The target is the 1,6-anhydro-N-acetylmuramyl-L-alanine amidase AmpD from unclassified Gammaproteobacteria.

Target sequence: MLVINDHKIDGIDYIPSPNCEERPKNFFPEIIVIHAISLPKGKYITKNIVDLFTNNLDIKLHSSFESLDGVRVSAHILIPRDGSILQFVPFNKKAWHAGISSFGKKTNCNDFSIGIELEGSDHDDFDERQYNSLNKILVTLMEYYGIKKKDIVGHSDIAPDRKTDPGPRFDWNRIK

Starting binder sequence: MLTKEEFRRLYKEEIRRFGGKVDAADALFALFDRLGLPDPEDINDSPGAPVDLDEVYEKYVRKQ

Backbone model:
Amino acid sequence: MLVINDHKIDGIDYIPSPNCEERPKNFFPEIIVIHAISLPKGKYITKNIVDLFTNNLDIKLHSSFESLDGVRVSAHILIPRDGSILQFVPFNKKAWHAGISSFGKKTNCNDFSIGIELEGSDHDDFDERQYNSLNKILVTLMEYYGIKKKDIVGHSDIAPDRKTDPGPRFDWNRIK
Amino acid sequence: MLTKEEFRRLYKEEIRRFGGKVDAADALFALFDRLGLPDPEDINDSPGAPVDLDEVYEKYVRKQ
């Protein structure tokens, strides 16, 4: 359905993030990690997330943003509430999204994963449009990179004592 | 006794120790381990999720 060209999805907004690097030699995407994010927490101000991922966030905009001073993180894809799709990192490079993490015996999940952020919170269901966009992306990535349904996980699955996203409102039955 | 401002300073030092490649939760867990405090229970979220450092201090650090 979607087309990948040079490890980017054709026809969507590409907003390059500096918070990426080359994957280690012979590493490629093997798993997809689903995240949820809202910035500030519980507020759906997509520009703040774009600014975070591009090192342009004004930390004076909210009292909680002091905690992000000096933080350098990104995801490959962001799906805002309206179901639009933003890409920040080519899929053949690692984005900095997983933190301290493991999948089976493998650690450092950034090295071999794709990170997808959905704009959301623990208090709201995700929008139908977000699920529609997510499913298009997942089918495309599974085909292109040979990723299986069992290898689509939540951040909470790879960092179970540290992370809770995508949270209780994400409906895993809505993805294949 | 650790003051709020000393706590903030130590938190920012944790971010620097990781070269910034961690989020607030990772930095706080590392800091709490360094301080000998139990892991905070309700600050985890997605990558780049902010935390309110004053609230964390009052709830988990200020020995109330």

All structures and effects described here are computed predictions, and no binding was measured.

A24P+A30S+D45K is predicted to strengthen binding relative to the starting design. In the binder's second helix, A24 only grazes target S67, whereas proline rests against both S67 and L68. The binder's loop residue 45 trades several marginal contacts for one with target R162, and position 30 makes no lasting contact as either residue. Binder D26 and D39 also gain salt bridges to target K163 and R162. The fuller contact at 24 may contribute, although the swaps cannot be separated. This variant becomes the template, the design on which further swaps are made.

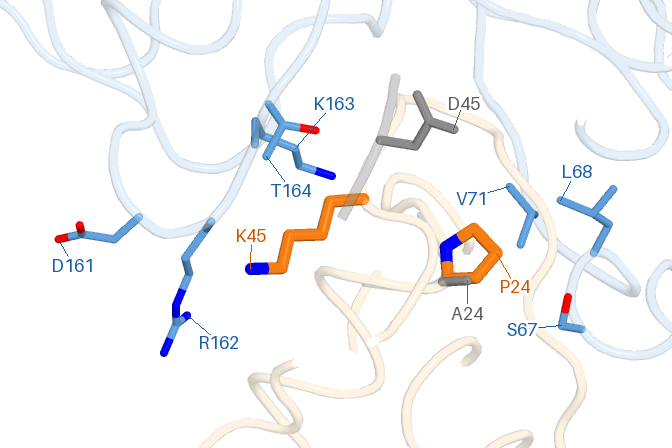
D45K and A24P with target S67, L68 and R162, showing old side chains in gray, new ones in orange and target residues in blue. Each close-up shows one of several predicted models, with close polar atoms joined by dashes; the text counts only contacts that most of the models share.

With K45R+P50F+L53F, the binder is expected to bind far worse. The binder's loop residue P50 lies against target L39, S64, F65 and L68; phenylalanine reaches K41 but loses the last two, suggesting that the larger ring fits poorly. In the third helix, F53 keeps target E66 but leaves S67. Binder R45 exchanges contact with target R162 for a backbone hydrogen bond to T164, and more salt bridges are lost than gained nearby. The template is retained.

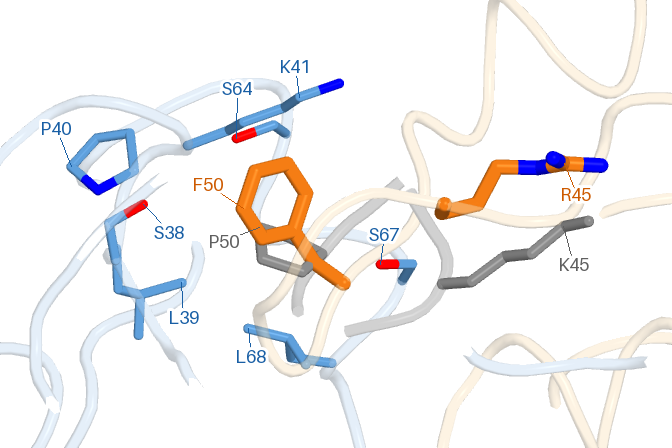
P50F and K45R with target L39, K41, S64 and L68.

For the D39S variant, the predicted verdict is an equivalent binder. Serine in this loop cannot keep the salt bridge to target R162, and the one from binder D33 disappears too. These peripheral charge pairs seem dispensable, and the template keeps D39.

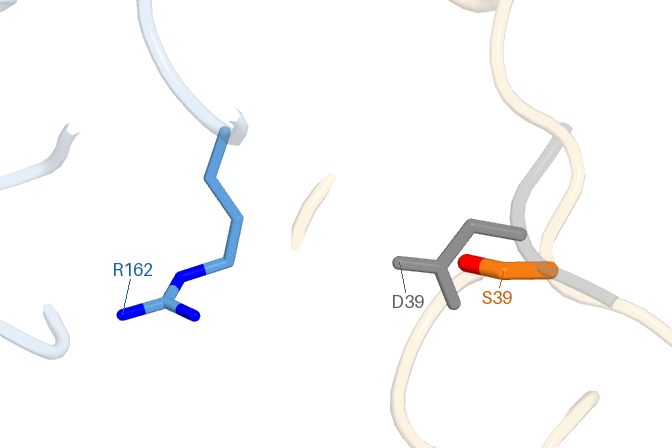
D39S with target R162.

The P50D variant is judged beneficial in the prediction. Aspartate preserves all of proline's contacts, adds target P40, and forms hydrogen bonds to target S64 and the backbone of K41. The site thus appears to reward a compact side chain that accepts hydrogen bonds, which proline's ring cannot do. Among changes elsewhere, binder D26 replaces D33 and D39 as the partner of target R162. This variant becomes the template.

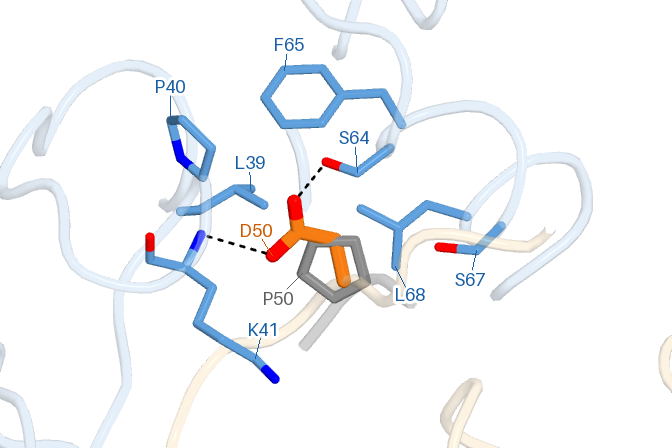
P50D with target L39, P40, K41, S64, F65 and L68.

Were the binder to take on Y11K+K21L+K45S, the predicted result would be a large loss of binding. In the first helix, K11 retains tyrosine's hydrogen bond to the backbone of target S67 but loses the ring's close contact. The binder's loop residue 21 still touches target W96, but leucine cannot form the salt bridge to target E21. Binder S45 gains a backbone hydrogen bond to target T164, while P47 loses its own to target S38. Any of the losses could matter, and the template stands.

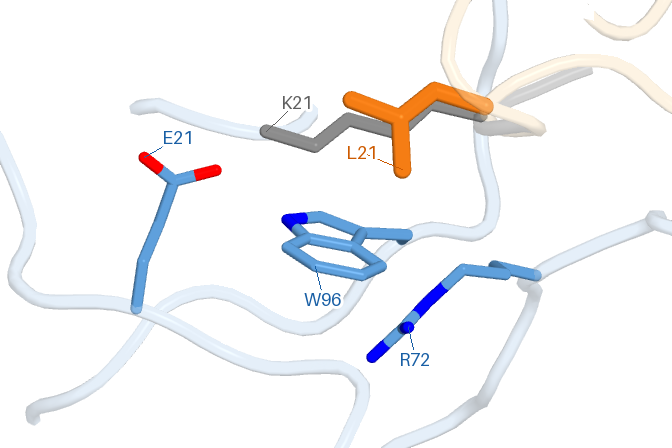
K21L with target E21, R72 and W96.

K21R leaves predicted binding essentially unchanged. Like lysine, arginine is long enough to lie along target W96 while presenting a positive charge to target E21. The template keeps lysine.

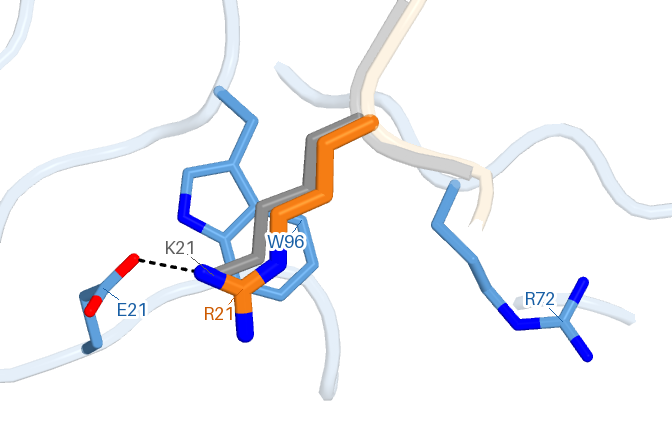
K21R with target E21, R72 and W96.

As for I15L+S46L+D50M, the modelled binder ends up binding far worse. Binder L15, in the first helix, still meets target G70 and V71, and loop residue L46 still meets target K41. Methionine at 50, however, forfeits both hydrogen bonds and the contact with target F65, and the backbone bond from binder P47 to target S38 is lost. Removing the polar group at 50 is a plausible cause, though not an isolated one. The swaps are discarded.

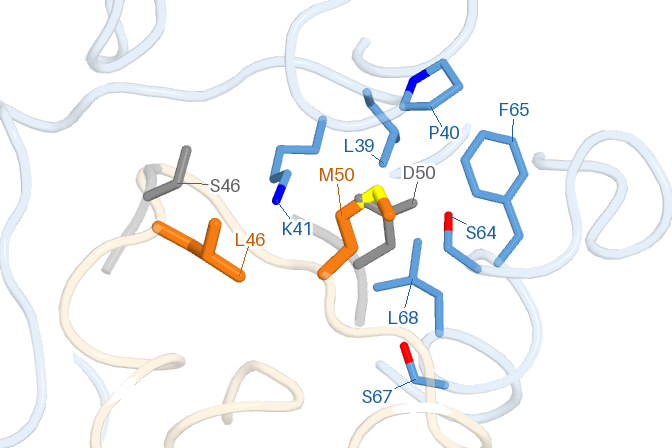
D50M and S46L with target L39, K41, S64 and F65.

The R8K+I43Q+N44D+V51A variant is predicted to be an impaired binder. Binder K8, in the first helix, preserves the salt bridge to target E66, A51 keeps its backbone bond to target S67, and position 43 has little contact to lose. The larger change is at loop residue 44, where asparagine forms hydrogen bonds with target R162 and T164 but aspartate pairs with target K41 instead. The new charge may draw the loop out of place, since binder P47 also loses target S38 and S121. The template is unaltered.

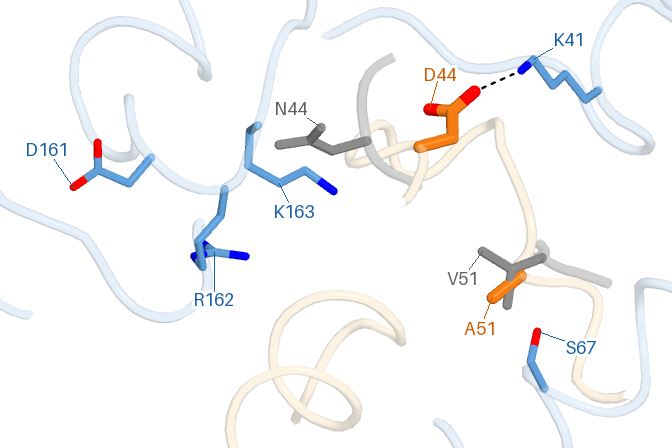
N44D and V51A with target K41, S67 and R162.

Prediction marks I15M+K21M+V22I as detrimental. Binder M15 keeps target V71 but loses G70, and loop residue 22 remains at the fringe of the interface. Binder M21, like leucine before it, touches target W96 without pairing with E21, again suggesting that the charge is useful. None of these swaps is kept.

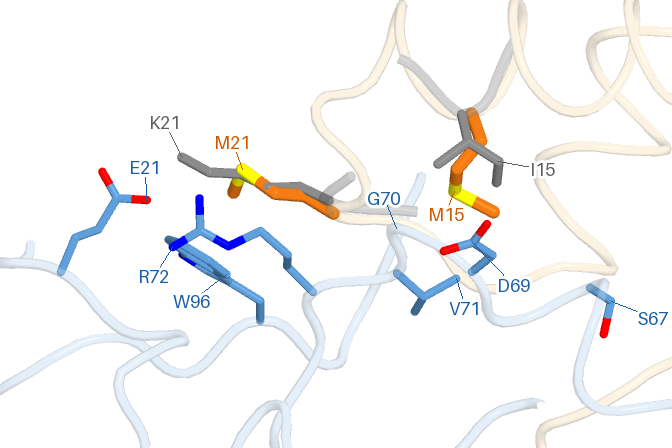
I15M and K21M with target E21, G70, V71 and W96.

If the binder carried R8F, little change in binding would be expected. Phenylalanine stays against target E66 but gives up the salt bridge, which therefore seems to add little, perhaps because binder K12 can pair with the same glutamate. R8 remains in the template.

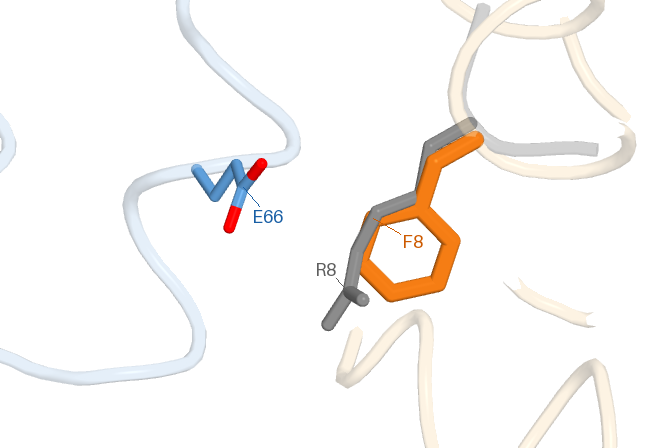
R8F with target E66.

D50N weakens predicted binding. Asparagine is nearly the same size as aspartate and keeps the hydrogen bond to target S64, but it loses P40 and the bond to the K41 backbone. Binder P47 and A49 also lose their backbone bonds to target S38. This single swap suggests that the carboxylate, with two accepting oxygens, positions the surrounding loop in a way the amide cannot. The template keeps D50.

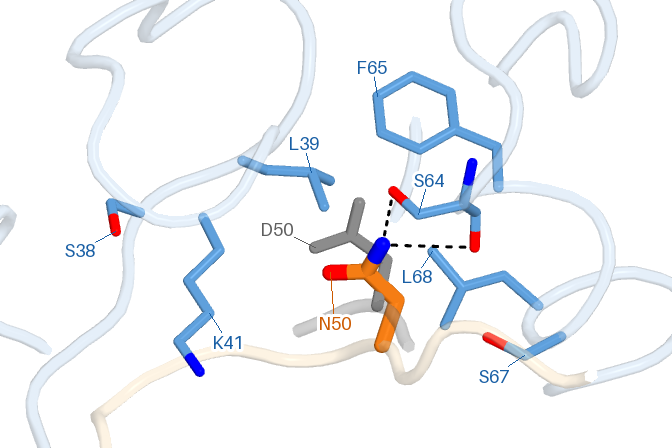
D50N with target S38, K41 and S64.

With I15R+K21A+D52E, the binder is predicted to bind much worse. Binder R15 loses target G70, and A21 is too short to reach either target E21 or W96. The longer E52, in the binder's loop, gains contact with target S63 and S64, including a hydrogen bond to S63. That gain apparently fails to offset these losses and a broken backbone bond between binder A49 and target S38. The template stays as it is.

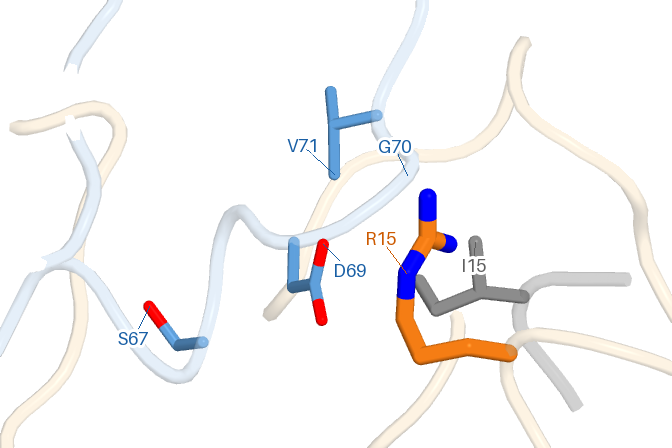
I15R with target G70 and V71.

The computed verdict on the K45S variant is an equivalent binder. In this template both residues only brush target D122 and T164, so the side chain has little to do. The earlier loss with Y11K+K21L+K45S therefore probably arose from the other two swaps. K45 is retained.

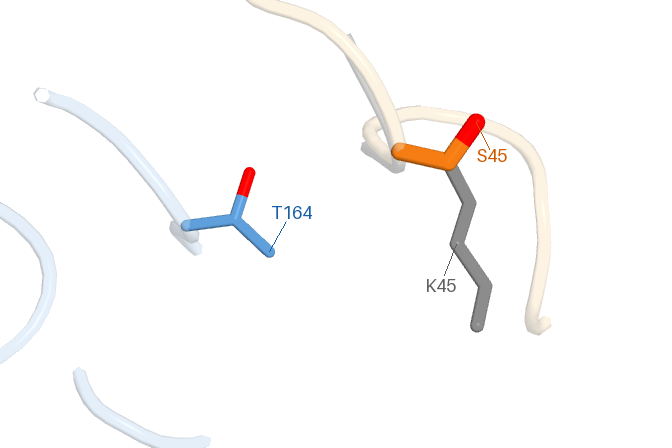
K45S with target T164.

The K21R+E41P+S46D+P47S variant is assessed as beneficial to modelled binding. Binder R21 keeps lysine's contacts, and loop position 41 has no persistent partner before or after. Whereas binder S46 lies against target K41, D46 settles beside G42 and S121 and forms hydrogen bonds with S38, D122 and H123, partly through its backbone. Binder S47 retains target A36 and the backbone bond to S38, exchanging S121 and D122 for I37. The new network plausibly outweighs repulsion between binder D46 and target D122, although no swap can be credited alone. All four enter the template.

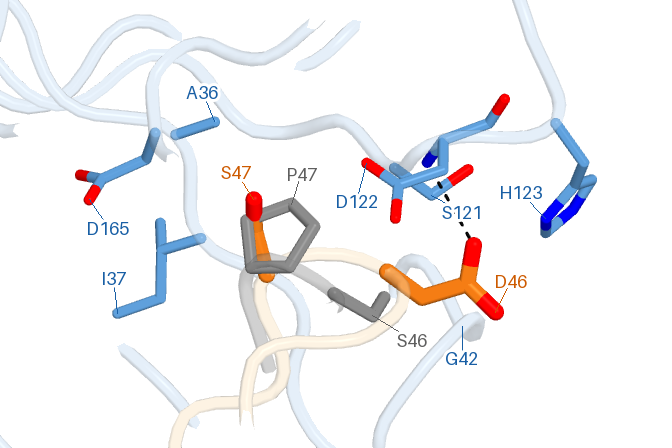
P47S and S46D with target A36, I37, G42, S121, D122 and H123.

Were the binder to adopt R21K+P24A+S47P+D50P, a large loss of binding would be predicted. Binder K21 preserves its contacts, but A24 loses target L68 and P50 lacks both of aspartate's hydrogen bonds. Binder P47 shifts toward target H35, H155 and D165, and neither it nor D46 remains bonded to target S38. The loop's contacts appear to depend on one another, and the template is kept.

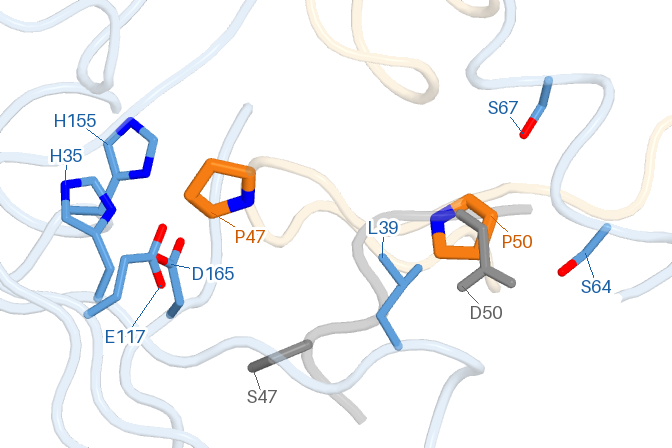
D50P and S47P with target H35, L39, S64, H155 and D165.

R8I+I15L+V51P is predicted to weaken binding. Binder I8 loses the salt bridge to target E66, a loss tolerated earlier with phenylalanine, while L15 and P51 keep their predecessors' contacts. These local changes do not readily explain the result. Binder D46, however, loses target S38, G42 and S121, possibly because proline at 51 constrains the loop. The swaps are not carried forward.

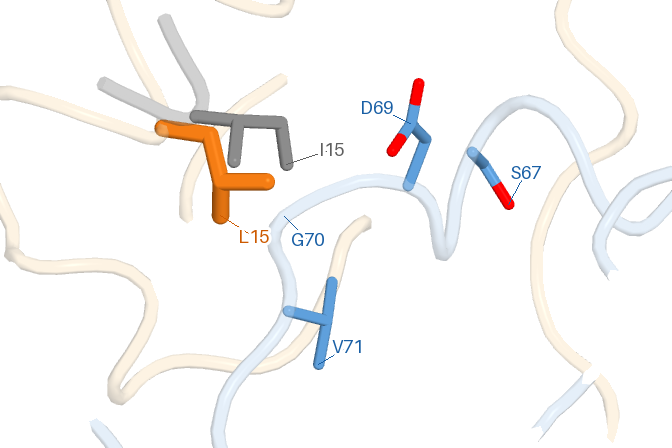
I15L with target G70 and V71.

As for D26S+N44S+D46E+A49F, the binder ends up with worse predicted binding. Binder position 26, in the second helix, remains marginal, and S44 trades the hydrogen bond to target R162 for one to T164. The longer E46 keeps target D122 and H123 but leaves S38, G42 and S121 for K41. Binder F49 gives up target L39 and reaches L52, L68 and V73, yet this added hydrophobic contact does not appear to compensate. The template is again retained.

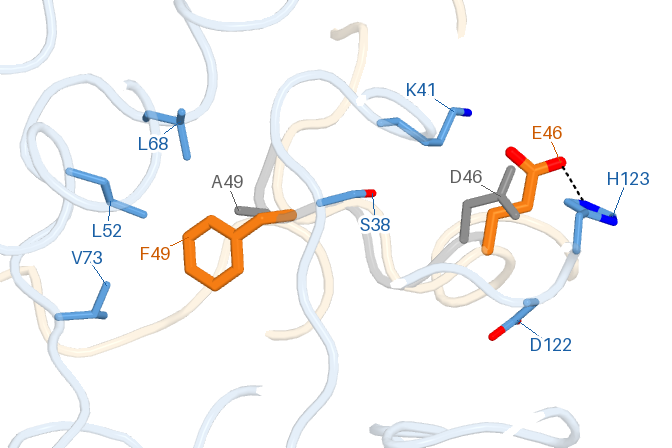
D46E and A49F with target S38, K41, L52, L68, V73, D122 and H123.

The best design overall is the K21R+E41P+S46D+P47S variant, which also carries A24P+A30S+D45K and P50D. It is predicted to bind far better than the starting design, with a confidently modelled interface.

Final binder sequence: MLTKEEFRRLYKEEIRRFGGRVDPADALFSLFDRLGLPDPPDINKDSGADVDLDEVYEKYVRKQ

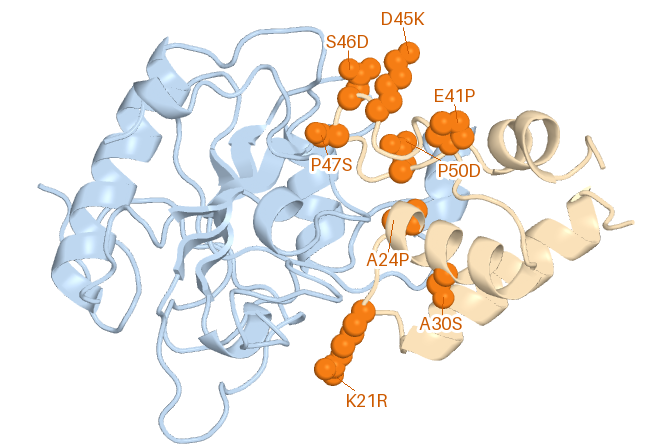
The final complex, with the target in pale blue, the binder in pale orange and side chains that differ from the start as orange spheres.

Against this target, the predictions favor a binder loop anchored by short polar side chains and backbone hydrogen bonds to target S38. The clearest preference is for aspartate at binder position 50, bonding to target S64 and the K41 backbone; both proline and asparagine fare worse in single swaps. Combined swaps give more tentative support to binder D46 beside target S121 to H123, S47 beside target A36 and I37, and N44 at the target R162 backbone.

Outside this loop, the favored binder has a long, positive side chain at 21, lysine or arginine, for target E21 and W96. It also keeps Y11, I15 and P24 against the target stretch from S67 to V71, although none of these three is tested alone. Positions 8, 39 and 45 each tolerate a swap that removes their charge. The predictions argue against bulky hydrophobic residues at 50, an uncharged residue at 21, and changes that gain an outlying contact while loosening the loop's hold on target S38.